Scientist: The target is dihydropteroate synthase from Thermoanaerobacteraceae, possibly just one domain of it: MKSEILKIDNLSEAKNELKKLNIEDVSVAIMASKAVFCVIKLKDVHPAAANIIKQEMLALGGEAAVERGCINMSIEKSQVVIMGTLKQYLKLLSKLKMQSGYFGLDIVIKEISEKIEPLLN

The starting design is a 74-residue minibinder: MSEEEVERLIREQRERNRELLKIARKKFKEVVKKEYPGISEKEKRRLVRFYMRVLARAFDREFEELVRRLREEL

Co-folded model of the target and the binder:
Amino acid sequence: MKSEILKIDNLSEAKNELKKLNIEDVSVAIMASKAVFCVIKLKDVHPAAANIIKQEMLALGGEAAVERGCINMSIEKSQVVIMGTLKQYLKLLSKLKMQSGYFGLDIVIKEISEKIEPLLN
Amino acid sequence: MSEEEVERLIREQRERNRELLKIARKKFKEVVKKEYPGISEKEKRRLVRFYMRVLARAFDREFEELVRRLREEL
């Protein structure tokens, strides 16, 4: 058996690689967004929003790192580093929209959406 | 470390987490009142319930990891 590392930067490239396996188009569509990974750094995030982002992304199987002091709200703003697949980001956006009017989450949603938009190509 | 000491540490950490969540709830209510004074009491209760589930999940994850590691040392 042989192996190689694939560099997949967007949804189209993911789909092209998966189509090589002679699987149905619906299966390719379901799986492709799991093959695109992205790390997004946010700055000046309200600590309540940072906690929400982290726990929602963890629940989705992704990860987020927040600054010390978010959990007890001893800081006013945090950097947040989010790590996950395109599919996880799309689900995260849906979750965050349920609280979008609070803690600057509307801005977070906008920023994440703009950063992942090129990956959807 | 003995089984009795491990179980004592687990109980003590569980009680500390309960107390920390009570404090955090009070502080979050103050933050909501200061930052969002115009929302209804119903919406405030919803937001507090949602956020406290977020914090509880964070504490539960850390607690379960602590319990697992302590019991592995026996």

What does the site look like?

Colleague: The binder's second helix lies against a helical surface formed by target Ala48, Asn51, Ile52, Gln55 and Leu58. Its first helix meets target loop residues His46 and Met73, while its connecting loop and the start of its second helix meet target Gln99, Tyr102 and Phe103. All the structures and outcomes here are computed predictions, with no binding measurements behind them.

Scientist: The first round puts methionine in place of binder Leu47, and valine in place of both Arg57 and Arg61. Leu47 rests on target Tyr102 and Phe103, Arg57 grazes target Gln55, and Arg61 hydrogen-bonds to Gln55 and touches target Leu58. True or false: predicted binding falls below that of the start.

Colleague: True, far below. The binder has no reliable placement, and the blame can't be divided among the substitutions. The start remains the running best.

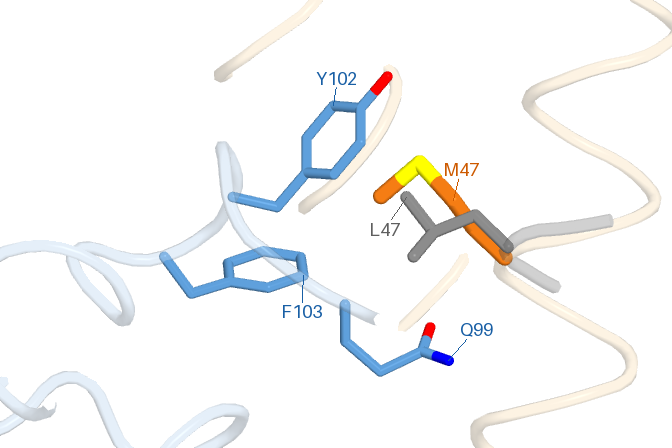
Methionine in place of binder Leu47 near target Gln99, Tyr102 and Phe103, with the old side chain gray, the new one orange and the target's residues blue. The close-ups each come from a single predicted structure, whose polar contacts are dashed; the text counts only contacts that most of the models share.

Scientist: Next, the second helix takes phenylalanine in place of Tyr51, tyrosine in place of Leu55 and leucine in place of Ala58. Tyr51 touches target Ala48 and Ile52 and hydrogen-bonds to target Asn51. Leu55 also meets Asn51, and Ala58 meets target Gln55. Is this neutral for binding?

Colleague: No, it's predicted to be very detrimental. Phe51 touches target Ala48 and Met73, Tyr55 bonds to the backbone of target Cys70 and Ile71, and the new leucine reaches target Asn51, Lys54, Gln55 and Ile71. Losing the hydrogen bond to Asn51 may outweigh these additions.

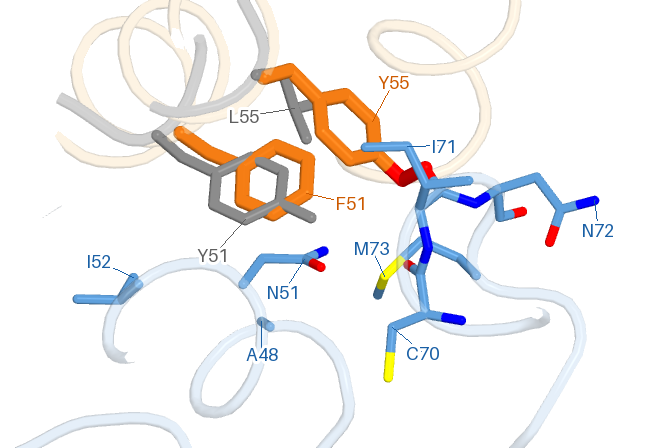
Phenylalanine and tyrosine in place of binder Tyr51 and Leu55, near target Ala48, Asn51, Cys70, Ile71 and Met73.

Scientist: Take glutamine in place of Tyr36, threonine in place of Phe50 and valine in place of Arg61. From the binder's loop, Tyr36 lies against target Tyr102 and Phe103, bonding to the latter's backbone. Phe50 covers target Ile52 and Gln99, and Arg61 bonds to target Gln55. Is this variant worth pursuing?

Colleague: No, it's expected to bind far worse, and no dependable complex emerges. Removing two aromatic rings probably strips away much nonpolar contact.

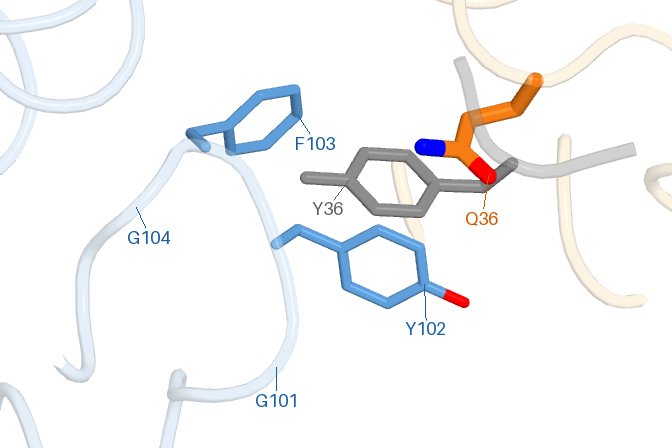
Glutamine in place of binder Tyr36, near target Tyr102 and Phe103.

Scientist: Suppose the binder has phenylalanine in place of that same Tyr36, arginine in place of Glu43 and tyrosine in place of Arg46. Early in the second helix, Glu43 hydrogen-bonds to target Tyr102, and Arg46 to target Gln99. Is binding lost?

Colleague: Yes, predicted binding declines steeply, and the binder's position becomes uncertain. Each substitution alters a hydrogen-bonding group, which may unsettle the grip on this target loop.

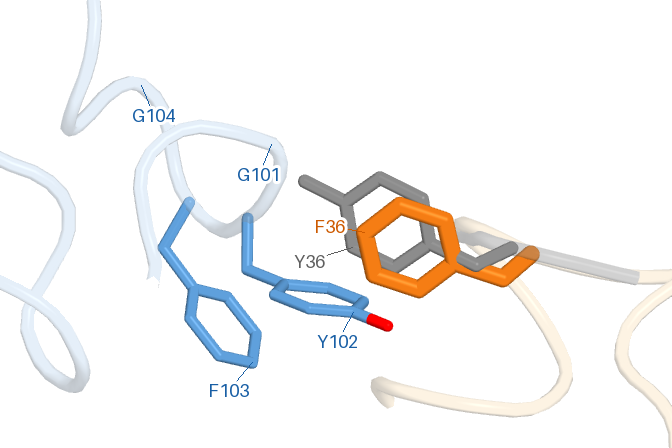
Phenylalanine in place of binder Tyr36, near target Tyr102 and Phe103.

Scientist: Now it's aspartate in place of Glu43, valine in place of Leu47 and leucine in place of Tyr51, whose respective target partners include Tyr102, Phe103 and Asn51. True or false: the binder no longer matches the running best.

Colleague: True, modelled binding is much weaker, with no trustworthy arrangement. All three side chains get shorter, so they may fail to reach their partners.

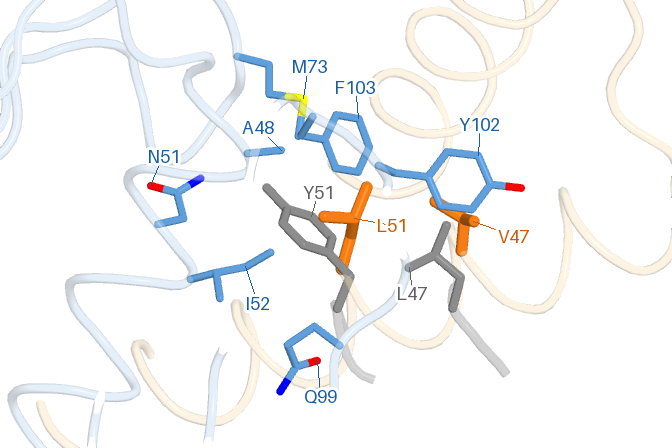
Leucine and valine in place of binder Tyr51 and Leu47, near target Ala48, Asn51, Tyr102 and Phe103.

Scientist: What about leucine in place of Arg61 alone? The arginine bonds to target Gln55 and leans on target Leu58. Is that a neutral change?

Colleague: No, it's detrimental in the prediction. The leucine finds no lasting contact, so the hydrogen bond seems to be given up for nothing.

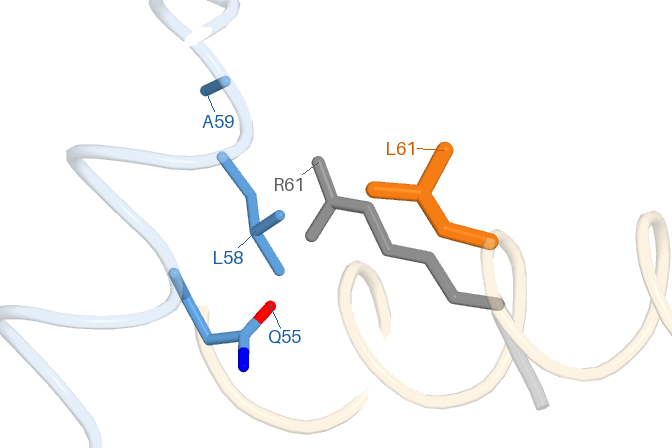
Leucine in place of binder Arg61, near target Gln55, Leu58 and Ala59.

Scientist: This round has aspartate in place of Glu43, phenylalanine in place of Leu55 and serine in place of Arg57. The originals respectively bond to target Tyr102, touch target Asn51 and skim target Gln55. Is it worth pursuing for binding?

Colleague: No, computed binding is far worse. The complex is too uncertain for its contacts to explain why.

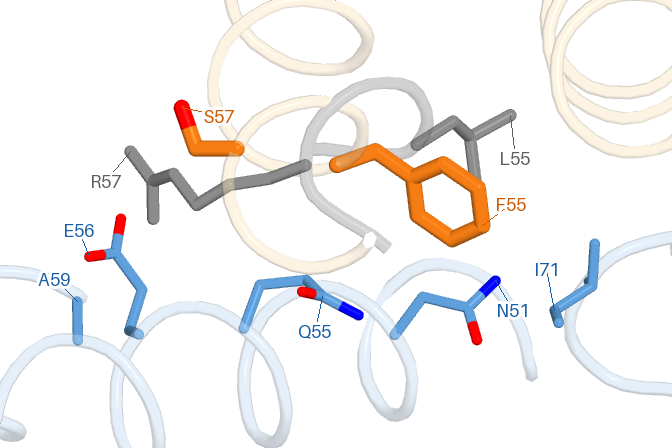
Phenylalanine and serine in place of binder Leu55 and Arg57, near target Asn51, Gln55 and Ile71.

Scientist: In the binder's first helix, Lys27 lies against target Met73. Is binding lost with arginine in place of Lys27?

Colleague: No, it's predicted to stay about the same. Arginine only brushes target Asn72 and Met73, and one long, positive side chain plausibly stands in for another. The substitution isn't carried forward from this round.

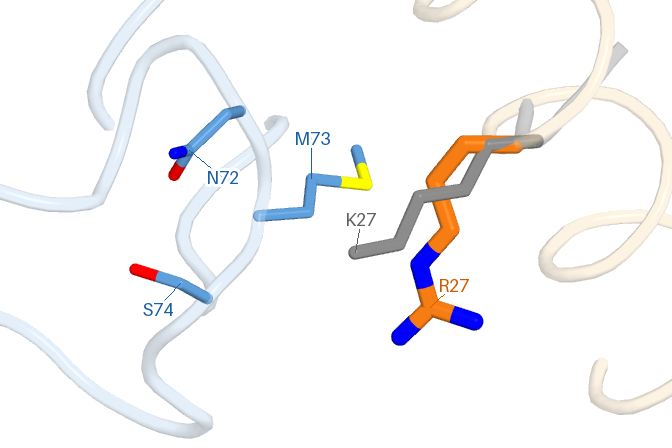
Arginine in place of binder Lys27, near target Asn72 and Met73.

Scientist: Binder Val54, midway along the second helix, sits against target Asn51, Ile52 and Gln55. True or false: with lysine in place of Val54, the design binds less well than the running best.

Colleague: True, far less well by prediction, and it has no convincing placement. A long, charged side chain probably fits poorly where compact valine meets Ile52.

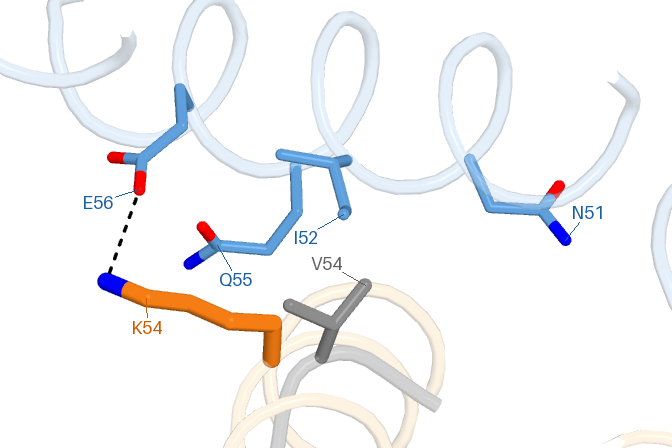
Lysine in place of binder Val54, near target Asn51, Ile52, Gln55 and Glu56.

Scientist: Binder Val31, in the first helix, touches target Met73. Is isoleucine in place of Val31 neutral as far as binding goes?

Colleague: Yes, about neutral as modelled. Isoleucine touches the same methionine, and its extra carbon apparently adds little. The running best keeps valine.

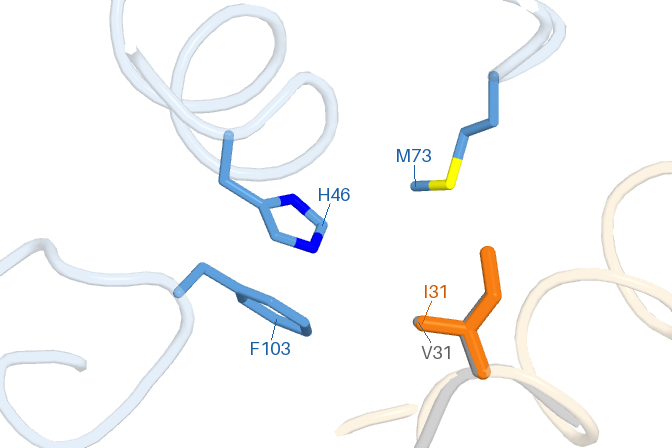
Isoleucine in place of binder Val31, near target His46, Met73 and Phe103.

Scientist: Consider isoleucine in place of both Val32 and Glu35 in the first helix, plus aspartate in place of Leu47. Val32 grazes target Phe103, Glu35 hydrogen-bonds to target His46, and Leu47 rests on target Tyr102 and Phe103. Is that worth pursuing?

Colleague: No, predicted binding is much worse, with no reliable docking. A charge beside those aromatic rings could be costly, as could removing the partner of His46.

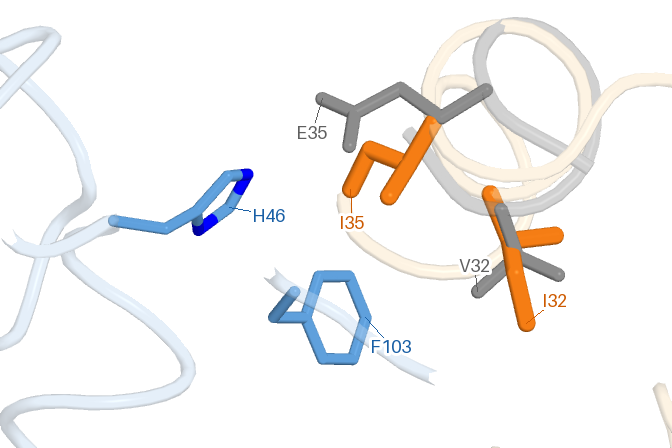
Isoleucine in place of binder Glu35 and Val32, laid onto the earlier design's pose near target His46 and Phe103.

Scientist: Binder Tyr51 touches target Ala48 and Ile52 and bonds to target Asn51. Is binding lost with phenylalanine in place of Tyr51 alone?

Colleague: Yes, computed binding drops sharply. The ring keeps only its contact with Ala48. Since just a hydroxyl is removed, the hydrogen bond to Asn51 looks important, perhaps also for positioning the ring.

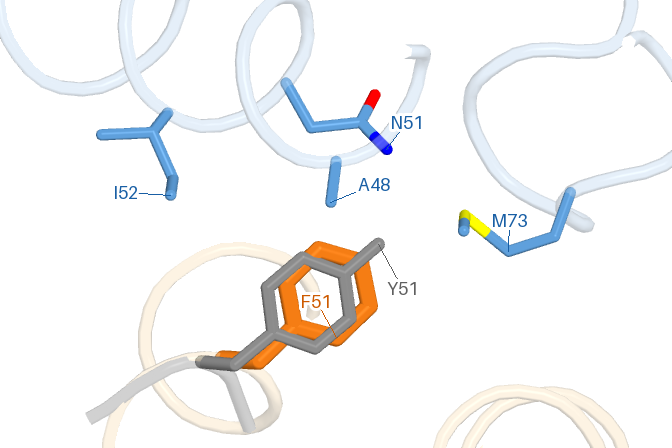
Phenylalanine in place of binder Tyr51, near target Ala48, Asn51 and Ile52.

Scientist: Next come leucine in place of Ile39, phenylalanine in place of Leu47 and leucine in place of Phe59. Ile39, in the binder's loop, skims target Tyr102, Leu47 meets target Tyr102 and Phe103, and Phe59, in the second helix, just reaches target Ile71. True or false: binding falls short of the running best.

Colleague: True, by a wide predicted margin, and no clear binding position emerges. A ring at position 47 might crowd the target's aromatic pair, but that change isn't isolated.

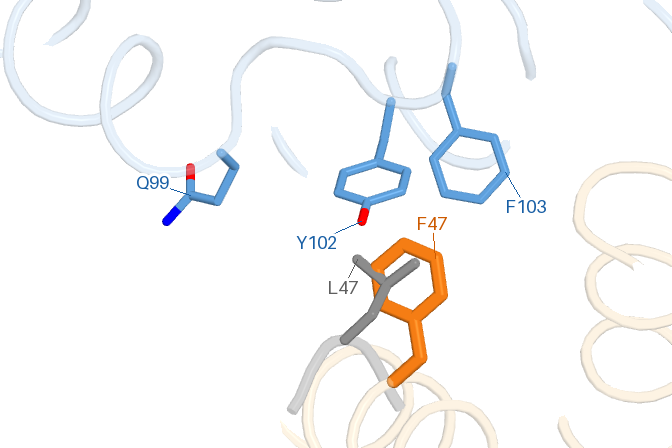
Phenylalanine in place of binder Leu47, near target Gln99, Tyr102 and Phe103.

Scientist: Now the binder has arginine in place of Lys27, isoleucine in place of Phe28 and leucine in place of Ala58. Lys27 and Phe28 touch target Met73, Phe28 also meets target Phe103, and Ala58 touches target Gln55. Is this neutral?

Colleague: No, it's predicted to be beneficial, and all three enter the running best. Arg27 lies on Met73, Ile28 on Phe103, and binder Leu58 spans target Asn51, Lys54 and Gln55. Binder Arg57 also settles against Gln55. The leucine may fill space that alanine leaves empty, though it can't take sole credit.

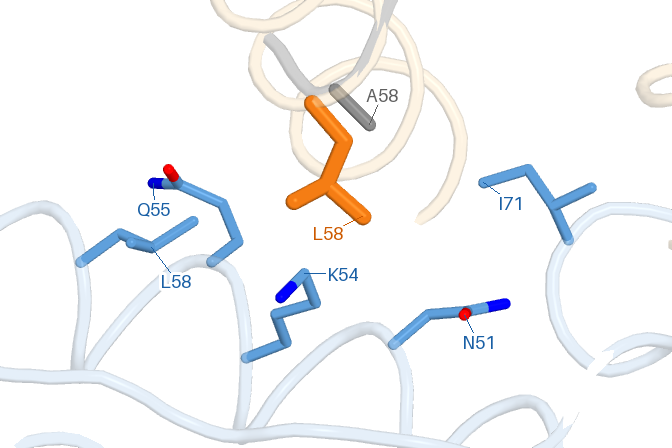
Leucine in place of binder Ala58, near target Asn51, Lys54 and Gln55.

Scientist: In this new running best, Val54 touches target Ile52 and Gln55. Is lysine in place of Val54 worth pursuing here?

Colleague: No, it's expected to bind worse. Lysine forms a salt bridge with target Glu56 but gives up valine's contacts. Binder Arg46, Leu55 and Leu58 also lose target Gln99, Ile71 and Asn51, respectively. The charge pair apparently can't repay the disturbed fit.

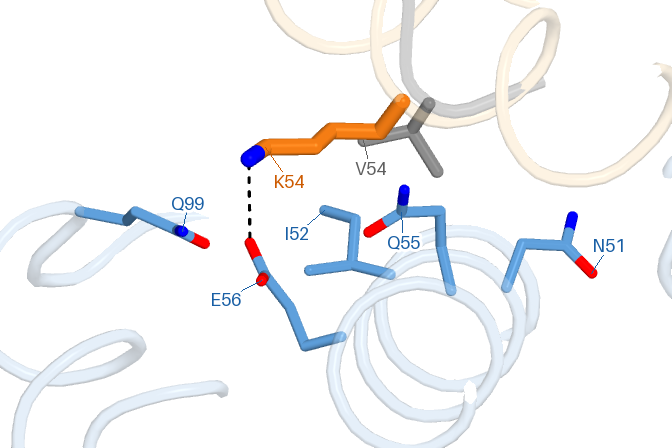
Lysine in place of binder Val54, near target Ile52, Gln55 and Glu56.

Scientist: The running best's Leu55 touches target Asn51 and Ile71. Is binding lost with tyrosine in place of Leu55?

Colleague: Yes, modelled binding declines greatly. Tyrosine rests on Ile71 and bonds to its backbone, but leaves Asn51. The ring may be too bulky to sit where leucine does.

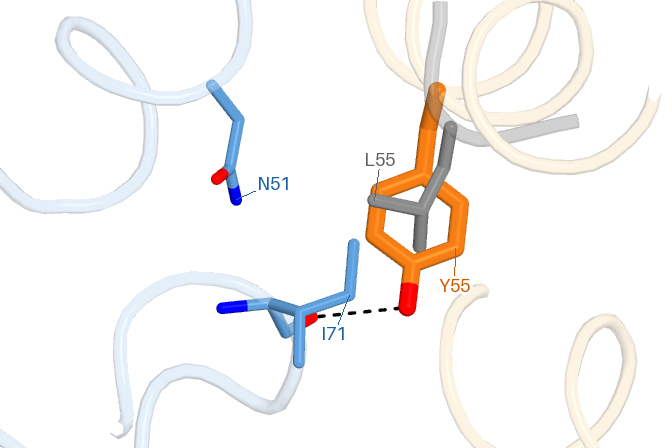
Tyrosine in place of binder Leu55, near target Asn51 and Ile71.

Scientist: Binder Arg61 still bonds to target Gln55 and touches target Leu58. True or false: with leucine in place of Arg61, this design no longer binds as well.

Colleague: False, it's predicted to bind better now, and becomes the running best. Leu61 nestles against target Leu58 and Ala59, and binder Glu62 gains a salt bridge with target Lys54, although binder Leu55 leaves target Ile71. The same substitution hurts the starting design, so the three intervening changes matter. Perhaps binder Leu58, one helical turn away, helps seat it.

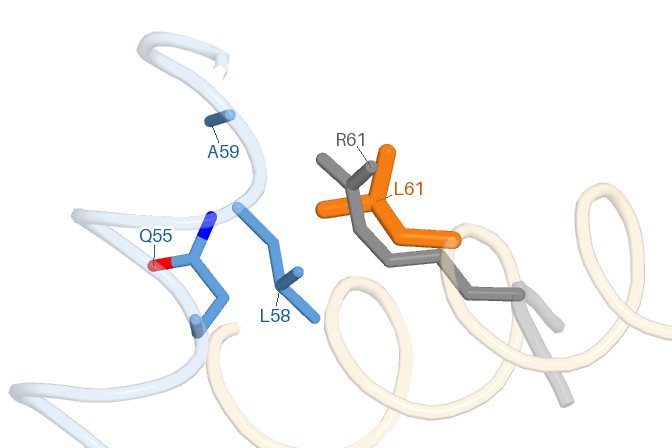
Leucine in place of binder Arg61, near target Gln55, Leu58 and Ala59.

Scientist: Take tryptophan in place of Phe50, phenylalanine in place of Tyr51 and lysine in place of Val54. Here Phe50 touches target Gln99, Tyr51 meets target Ala48 and Met73 and bonds to target Asn51, and Val54 touches target Ile52 and Gln55. Is the combination neutral?

Colleague: No, it's computed to be strongly detrimental. Trp50 reaches target Ile52, Gln99 and Phe103, Phe51 touches target Ala48 and Ile52, and the lysine pairs with target Glu56. The lost Asn51 bond and valine packing are likely causes, since those two substitutions each hurt alone.

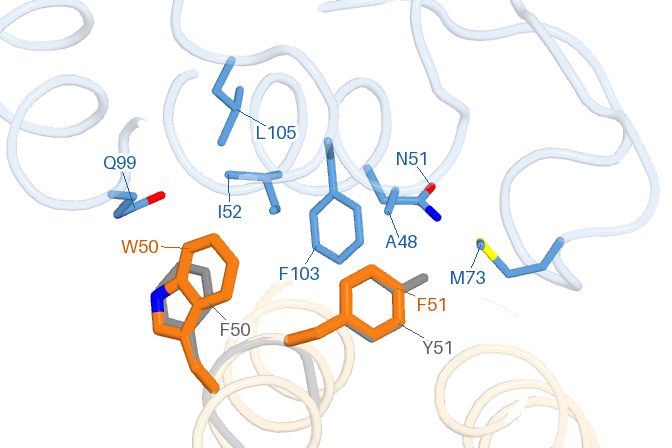
Phenylalanine and tryptophan in place of binder Tyr51 and Phe50, near target Ala48, Asn51, Ile52, Gln99 and Phe103.

Scientist: Which design is best overall?

Colleague: The one with arginine in place of Lys27, isoleucine in place of Phe28, and leucine in place of both Ala58 and Arg61. It's predicted to bind far better than the start, with a confidently modelled interface: MSEEEVERLIREQRERNRELLKIARKRIKEVVKKEYPGISEKEKRRLVRFYMRVLARLFDLEFEELVRRLREEL

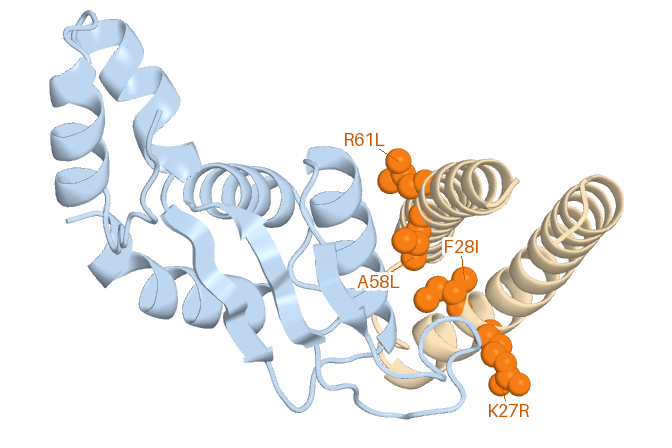
The whole final complex, with the target pale blue, the binder pale orange and the side chains that differ from the start as orange spheres.

Scientist: So what does this target want from a binder?

Colleague: The predictions favor tyrosine at binder position 51, hydrogen-bonding to target Asn51, with compact valine at 54 against target Ile52 and Gln55, and leucine at 55. They also favor extending that nonpolar face with leucines at binder positions 58 and 61, though the gain at 61 appears only with the changes at 27, 28 and 58 present. Near target Met73 there is some freedom: lysine or arginine at binder 27, and valine or isoleucine at 31.

They also favor keeping binder Tyr36, Glu43 and Leu47 around target Tyr102 and Phe103, binder Phe50 on target Gln99, and binder Glu35 on target His46, though that evidence comes only from combined substitutions. The clearest things to avoid in the binder are removing the hydroxyl at 51, lysine at 54 and tyrosine at 55. At those last two positions, a new salt bridge or hydrogen bond comes with lost packing and weaker predicted binding.